# Editing an antibody Fv against a transposase-like protein

The surface this antibody covered was largely helical, with loops along its edges. It mixed aromatic rings with small polar side chains, several lysines and arginines, and a glutamate. It belonged to a transposase-like protein from Pseudomonadota, possibly a single domain of the full protein.

All structures here, and all judgments of whether an edit helped or hurt binding, were computed rather than measured.

Target sequence: MSKTTKKFSPEVRDRAIRMVLDHEAEHPSRWAAVSSIAAKIGYSRATLHEWVKKTEVAEPAMAA

Starting design: VH: QVQLQQPGAELVKPGASVKMSCKASGYTFTDHDITWVKQRPGQGLEWIGDIYPGDSLTNYNEKFKSKATLTVDTSSSTAYMQLRSLTSEDSAVYYCARFTISDGPDDYVTYYWGQGTSVTVSS VL: DIVLTQSPVSLAVSLGQRATISCRASESVGDDLFDGMYWYQQKPGQAPKLLIYRASNLESGIPARFSGSGSRTDFTLTIHPVEADDVATYYCQQDFFYPLTFGGGTKLEIK

In silico complex, binder last:
């Protein structure tokens, strides 16, 4: 019986969001940046994209 | 409008391979990933994996890593899935789907599904 | 992998009444920002059709008699009032963790 349990990690979320925002300009689109990062962290790309969007709504000055 | 066109049916023999197509139109193919889903008759749905055509990055369900290979041809806006070493357990309908998330302030999600390819493995 | 358990497996509801379908996840499929839960309708011979995204958001073109609620591990799809066109199988799906996983389905019939 597997003991593996998936858990939300705020630290992984915060790091993933920062990686997308800090490296977005190196990619053709937001989706490309999200795609390159999401697979490495075990969350779906939809999750990472939503995290980034909601962070930008909460901190609009950083999105400029 | 977004469309994903799949062939309707494939009849194949045990032990063979099949490669099925998912031709995309109505959007920029390299901007969104393509997801593949299996549904056996009278049973639920299983996620096989996805592929981002912009860089061909794939994510596979471990259950399908030895069975399926996902590829894209960006020049024809077509995604492909190859199934190998076919058995009766592989008889199913296989869907491709495009997942969309808005990049703007509007918060919406849209999935576009192909009509499915019915694969029958007959001995 | 996240296991999604739907209940009931099937139900029969009179026209105009309320249908309630439950989906329970083996682990939380959300956080303090959102839940990665989706609901689909599937009729025989057709692809799944998205009804509800991120637990409670109604997809464009879907009638308002469909609604979703819940969070984290416990989610509900509600259909009220039930119409004849709602005869179908309904699936929940989590899109929060890889691998993406689906519930086993709930068949809705009119009695």

Residues are numbered sequentially along each chain, without an antibody numbering scheme. Each variant was made from the best design so far.

## Heavy-chain His32→Ser / light-chain Asp95→Pro

Predicted binding deteriorated with this pair, compared with the starting design. Light-chain Asp95, in CDR-L3, had hydrogen-bonded to target Ser44 through both backbone and side chain. Proline kept the backbone bond and rested against target Ala46, but its ring had no polar group to supply the other bond, a plausible cost. Heavy-chain position 32 only grazed target Trp31 before and after.

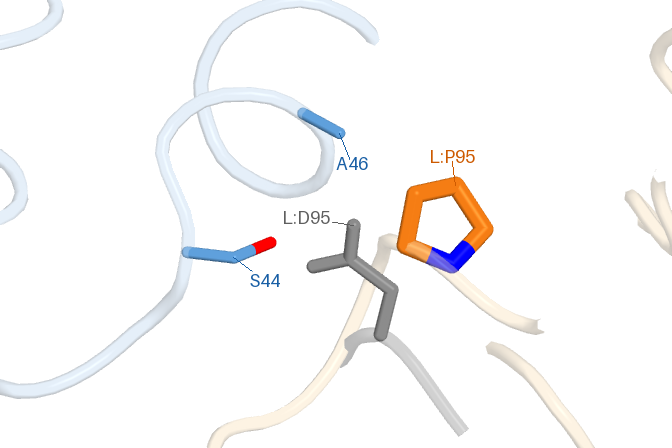
Light-chain Asp95→Pro beside target Ser44 and Ala46, with the old side chain in gray, the new one in orange and target residues in blue. Throughout, dashed lines are the polar contacts of just the one model drawn; a bond that most other predictions lack is treated as absent in the text.

## Heavy-chain Gly104→Ala / light-chain Phe97→Pro

In this variant, modelled recognition of the target was poorer than in the starting design. Light-chain Phe97 had lain against target Lys6, Lys7 and Tyr43, whereas proline reached only the tyrosine. In CDR-H3, alanine lost the backbone hydrogen bond that heavy-chain Gly104 had made to target Lys53. Either loss could have mattered.

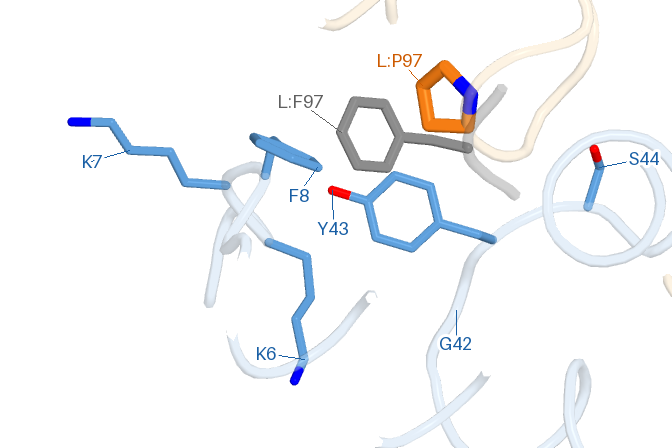
Light-chain Phe97→Pro with target Lys6, Lys7 and Tyr43.

## Heavy-chain Asp50→Glu / light-chain Tyr98→Ser

Once these edits were made, the antibody was predicted to bind more tightly than the starting design. Heavy-chain Asp50, in CDR-H2, had made no consistent contact. Glutamate, longer by one methylene, lay against target Arg45 and formed a salt bridge with it.

Light-chain Ser98 gave up the tyrosine's contact with target Ser44 but retained the backbone hydrogen bonds to target Lys6 and Gly42. The salt bridge seemed the likelier source of the gain, though neither edit was tried alone. Both were carried forward.

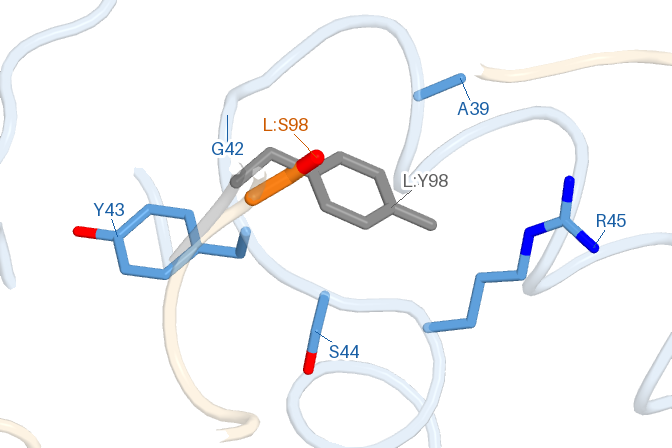
Light-chain Tyr98→Ser with target Gly42, Tyr43 and Ser44.

## Heavy-chain Asp33→Lys / light-chain Tyr38→Gly

Given these edits, the variant was expected to fall far short of the best design so far. It could not be placed reliably on the target, so only the old contacts offered clues. Heavy-chain Asp33, in CDR-H1, had hydrogen-bonded to target Trp31 and paired with target Arg45, which would probably repel a lysine. Light-chain Tyr38 had no lasting target contact, but its ring may have supported nearby loops.

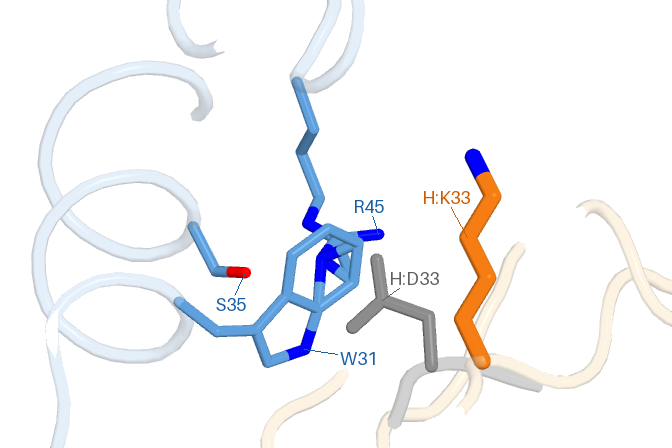
Heavy-chain Asp33→Lys with target Trp31, Ser35 and Arg45.

## Heavy-chain Ile51→Ser / light-chain Asp32→Arg / light-chain Phe96→Met

With this trio, predicted binding weakened sharply, and no trustworthy bound structure emerged. Light-chain Asp32 had formed a salt bridge with target Arg13, so arginine presumably brought like charges together. Light-chain Phe96 had nestled among target Phe8, Tyr43 and Thr47, where flexible methionine may have been a poor substitute for a flat ring. Heavy-chain Ile51 had merely brushed target Arg45.

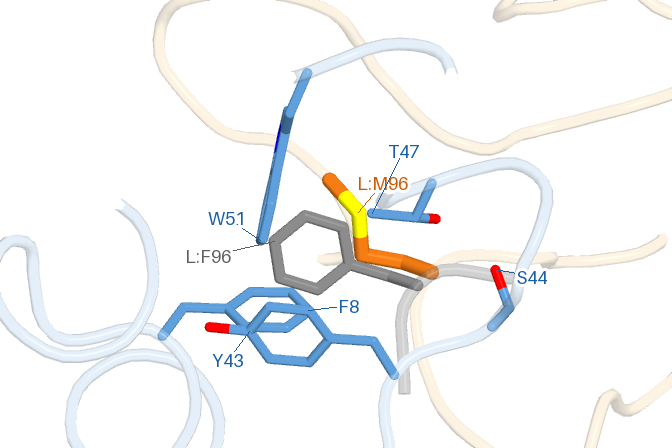
Light-chain Phe96→Met with target Phe8, Tyr43 and Thr47.

## Heavy-chain Asp106→Asn / light-chain Phe96→Val

Computed binding, given these edits, dropped far below that of the best design so far. Light-chain Val96 still touched target Phe8 and kept the backbone bond to target Ser44, but lost target Tyr43 and Thr47. Valine was probably too short to span the site. Heavy-chain position 106 gave up only a marginal contact with target Lys53, although it also lost its charge.

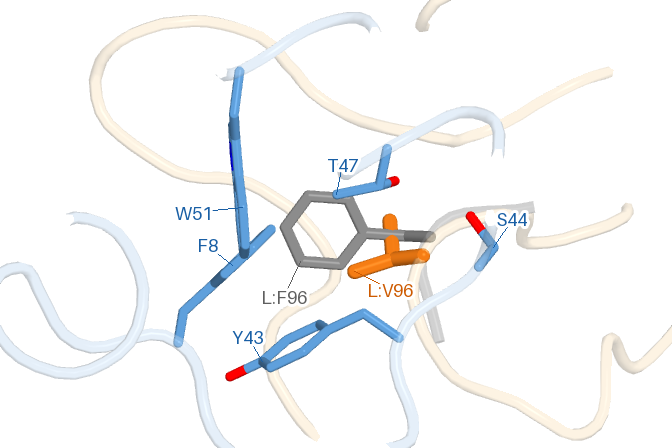
Light-chain Phe96→Val with target Phe8, Tyr43, Ser44 and Thr47.

## Light-chain Phe34→Lys / light-chain Phe97→Ser

Predicted binding deteriorated severely with these two edits, leaving no dependable model of the complex. Light-chain Phe34 had covered target Thr47, Glu50, Trp51 and Lys54, while light-chain Phe97 had covered target Lys6, Lys7 and Tyr43. Removing both rings likely sacrificed much buried surface, and the added positive charge may have sat badly near target Lys54.

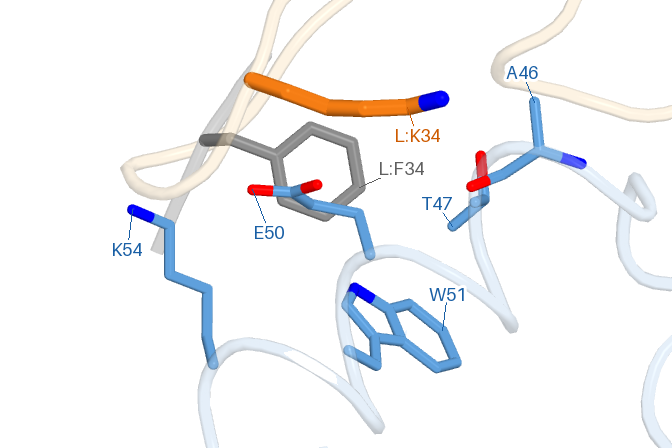
Light-chain Phe34→Lys with target Thr47, Glu50, Trp51 and Lys54.

## Heavy-chain Asp55→Glu / light-chain Asp95→Asn

In this variant, predicted recognition was better than in the best design so far. Heavy-chain Glu55 reached target Pro28, where the shorter aspartate had made no stable contact. Light-chain Asn95 kept the aspartate's hydrogen bonds to target Ser44 and Thr47, and a neutral amide may have been cheaper to bury.

Elsewhere, heavy-chain Leu57 gained a backbone hydrogen bond to target Arg45, and heavy-chain Phe99 met target Ala46. The credit could not be divided, and both edits were kept.

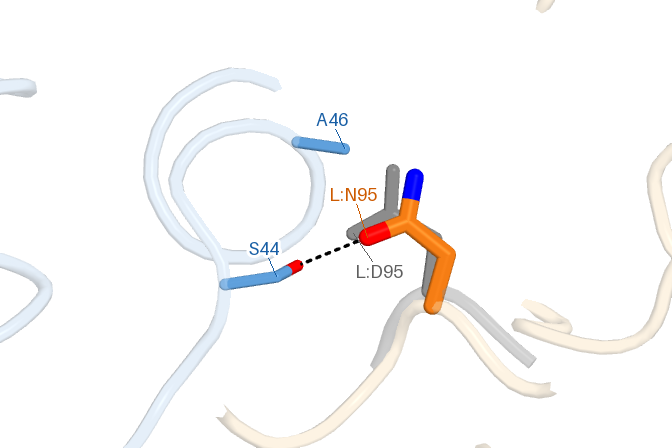
Light-chain Asp95→Asn with target Ser44 and Ala46.

## Heavy-chain Tyr52→Asp / light-chain Phe97→Ile

Once this pair was introduced, the antibody was predicted to bind more loosely than the best design so far. Heavy-chain Tyr52 had hydrogen-bonded to target Ser29 and leaned on target Trp31, Ala32 and Ser35. The small, charged aspartate held none of these contacts. Light-chain Ile97 kept target Tyr43 but lost target Lys6 and Lys7, suggesting that hydrophobicity alone did not replace the ring's reach.

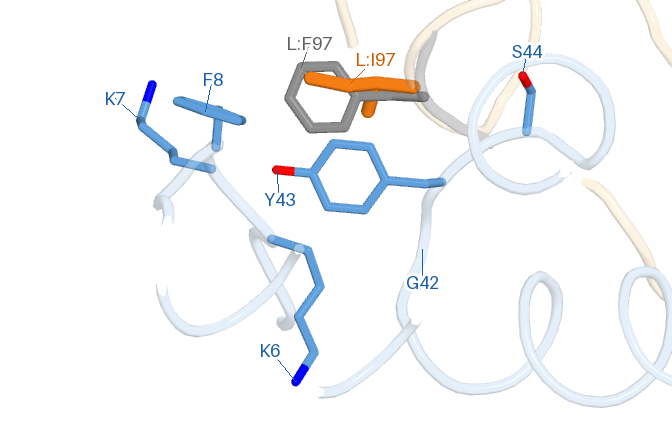
Light-chain Phe97→Ile with target Lys6, Lys7 and Tyr43.

## Heavy-chain Leu57→Asn / heavy-chain Ile101→Leu / light-chain Asn95→Asp

Given these three edits, the variant was expected to trail the best design so far. Heavy-chain Asn57 only skimmed target Ser35, Ser36 and Arg45, all of which leucine had engaged. Heavy-chain Leu101, branched differently from isoleucine, retained target Trp31 and His49 but lost target Ala46. Restoring light-chain Asp95 changed none of its hydrogen bonds, so any cost there would presumably have come from charge.

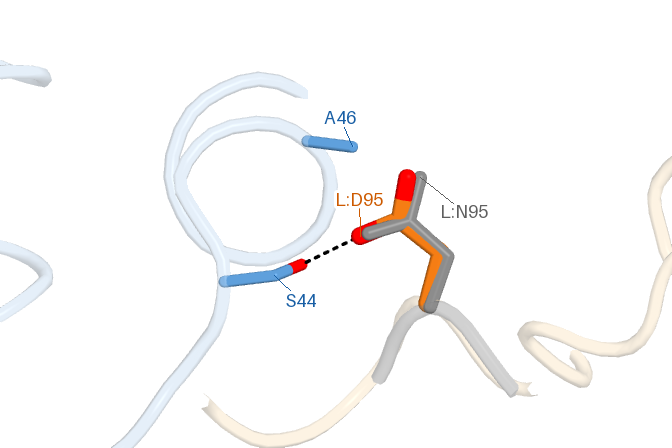
Light-chain Asn95→Asp with target Ser44 and Ala46.

## Heavy-chain Asp33→Thr / light-chain Phe96→Tyr

With these edits, modelled binding weakened greatly, and the antibody's position on the target became uncertain. Neutral threonine could not reproduce the salt bridge from heavy-chain Asp33 to target Arg45. Light-chain Phe96 had been surrounded by target Phe8, Tyr43, Thr47 and Trp51, where an added hydroxyl might have lacked room or a partner.

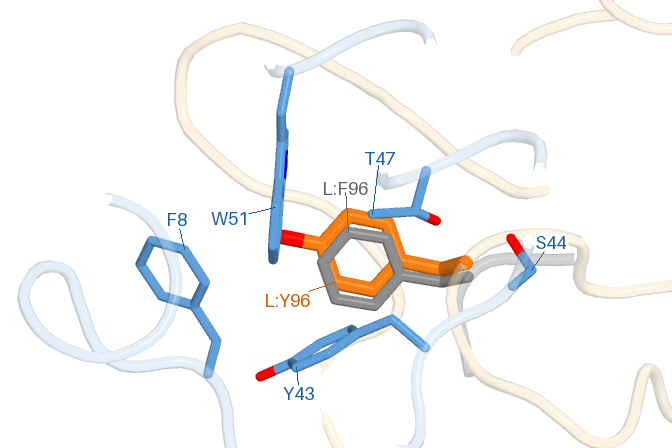
Light-chain Phe96→Tyr, laid onto the earlier design's pose, with target Phe8, Tyr43, Thr47 and Trp51.

## Heavy-chain Asp33→Phe / heavy-chain Glu55→Lys

Predicted binding, given this pair, dropped relative to the best design so far. Heavy-chain Phe33 lay against target Trp31, Ser35 and Arg45, but offered neither the aspartate's hydrogen bond nor its salt bridge. Heavy-chain Lys55 touched target Pro28 as glutamate had. Trading two acids for a ring and a base probably suited this positively charged surface poorly.

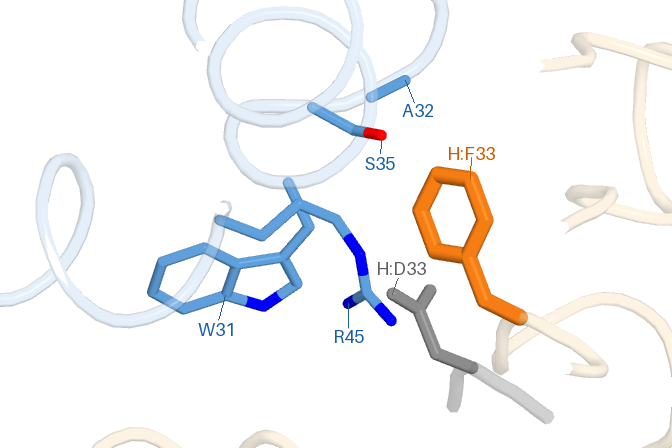
Heavy-chain Asp33→Phe with target Trp31, Ser35 and Arg45.

## Heavy-chain Asp107→Glu / light-chain Phe97→Asn

Computed binding deteriorated steeply with these edits. Heavy-chain Glu107 lost the aspartate's salt bridge to target Lys53 while staying near the like charge of target Glu50. Light-chain Asn97 made only glancing contact with target Gly42, Tyr43 and Ser44, in place of the ring's broad coverage. Both edits appeared to remove something useful without compensation.

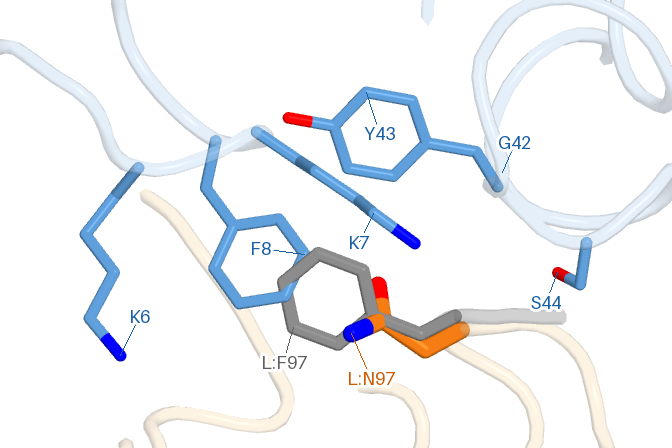
Light-chain Phe97→Asn with target Lys6, Lys7, Gly42, Tyr43 and Ser44.

## Heavy-chain Leu57→Arg / light-chain Asp32→Glu / light-chain Phe34→Asn

In this variant, modelled recognition was better than in the best design so far. Heavy-chain Arg57 preserved the leucine's contacts and added hydrogen bonds to target Ser35 and the backbone of target Ala32. Its long stem and polar tip seemed well matched to this serine-bearing helix.

Light-chain Glu32 maintained the salt bridge to target Arg13. Light-chain Asn34 lost the ring's packing against target Ala46 and Thr47, but hydrogen-bonded to that threonine and still touched target Glu50. The new hydrogen bonds may together have explained the gain. All three edits were carried forward.

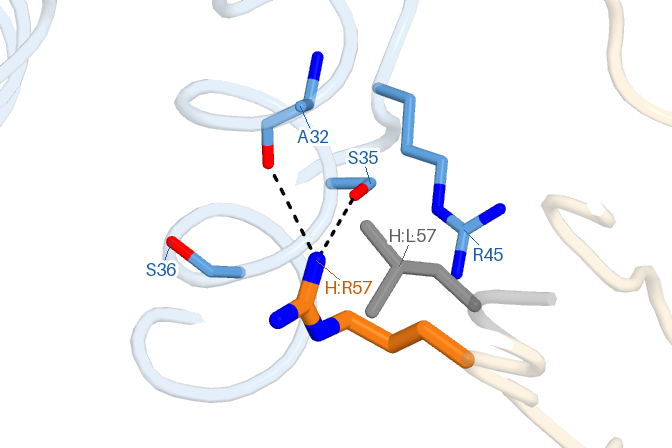
Heavy-chain Leu57→Arg with target Ala32, Ser35, Ser36 and Arg45.

## Light-chain Asp31→Gly / light-chain Leu33→Lys / light-chain Phe97→Leu

Once these edits were in place, the antibody was predicted to bind far more loosely than the best design so far. In CDR-L1, light-chain Asp31 had paired with target Arg13 and hydrogen-bonded to target Trp51, while light-chain Leu33 had rested on both and on target Lys54. Neither replacement held a steady contact. Light-chain Leu97 retained target Phe8 and Tyr43 but lost target Lys6 and Lys7, so the damage was probably shared.

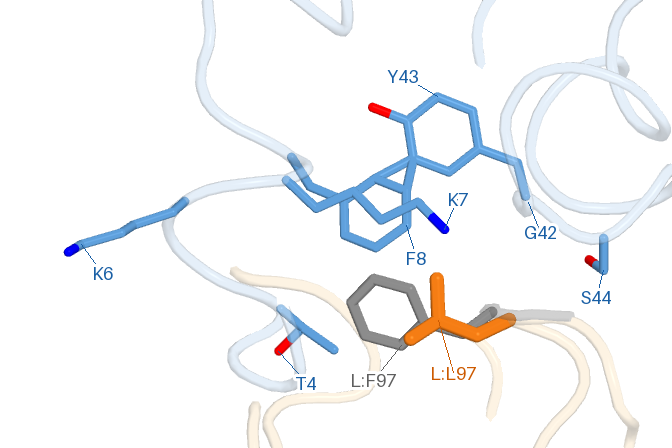
Light-chain Phe97→Leu with target Lys6, Lys7, Phe8 and Tyr43.

## Light-chain Asp31→Ile / light-chain Arg54→Tyr

Given this pair, the variant was expected to lag far behind the best design so far. Light-chain Ile31 touched only target Phe8, losing the bonds to target Arg13 and Trp51. Light-chain Tyr54 scarcely reached target Glu50, the arginine's former salt-bridge partner. New heavy-chain contacts with target His27, Pro28 and Ser29 apparently could not make up for the lost charge pairs.

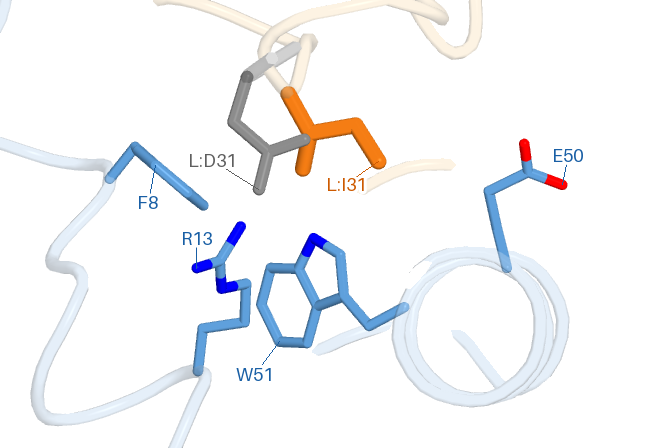
Light-chain Asp31→Ile with target Phe8, Arg13, Glu50 and Trp51.

## The resulting design

The best design overall carried heavy-chain Asp50→Glu / Asp55→Glu / Leu57→Arg and light-chain Asp32→Glu / Phe34→Asn / Asp95→Asn / Tyr98→Ser. It was predicted to bind far better than the starting design, and its interface was modelled with confidence.

Final design: VH: QVQLQQPGAELVKPGASVKMSCKASGYTFTDHDITWVKQRPGQGLEWIGEIYPGESRTNYNEKFKSKATLTVDTSSSTAYMQLRSLTSEDSAVYYCARFTISDGPDDYVTYYWGQGTSVTVSS VL: DIVLTQSPVSLAVSLGQRATISCRASESVGDELNDGMYWYQQKPGQAPKLLIYRASNLESGIPARFSGSGSRTDFTLTIHPVEADDVATYYCQQNFFSPLTFGGGTKLEIK

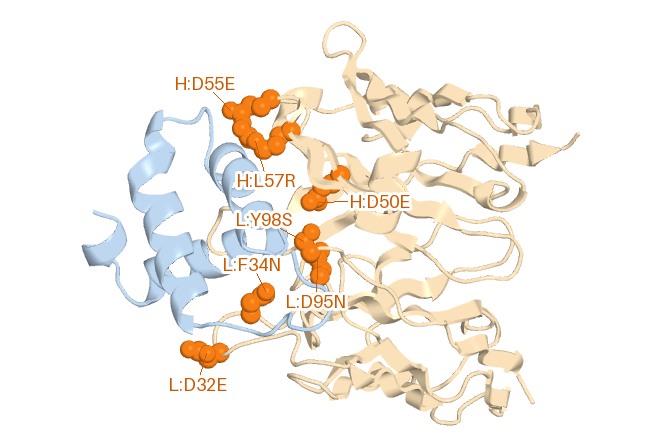
The whole final complex, with the target in pale blue, the binder in pale orange and side chains that differ from the start as orange spheres.

## What this target wants from a binder

Because edits always came in groups, preferences at single positions remained inferences. The predictions favored acids facing the target's arginines: heavy-chain Asp33 and Glu50 at target Arg45, and light-chain Asp31 plus either acid at light-chain position 32 at target Arg13. Light-chain Arg54 supplied the opposite pairing, with target Glu50.

They also favored phenylalanine at light-chain positions 96 and 97, against the patch around target Phe8 and Tyr43. Every variant that replaced either ring fared worse. Heavy-chain Tyr52, Phe99 and Ile101 provided aromatic and branched side chains around target Trp31, and light-chain Leu33 covered target Trp51.

Near the target's serines and threonine, the predictions leaned toward hydrogen-bonding side chains: arginine at heavy-chain position 57 and asparagine at light-chain positions 34 and 95. Serine sufficed at light-chain position 98, which bonded through its backbone.

The changes to avoid, by these predictions, were neutralizing or reversing salt-bridging charges, shrinking heavy-chain Tyr52, and replacing either CDR-L3 phenylalanine, even with another hydrophobic residue.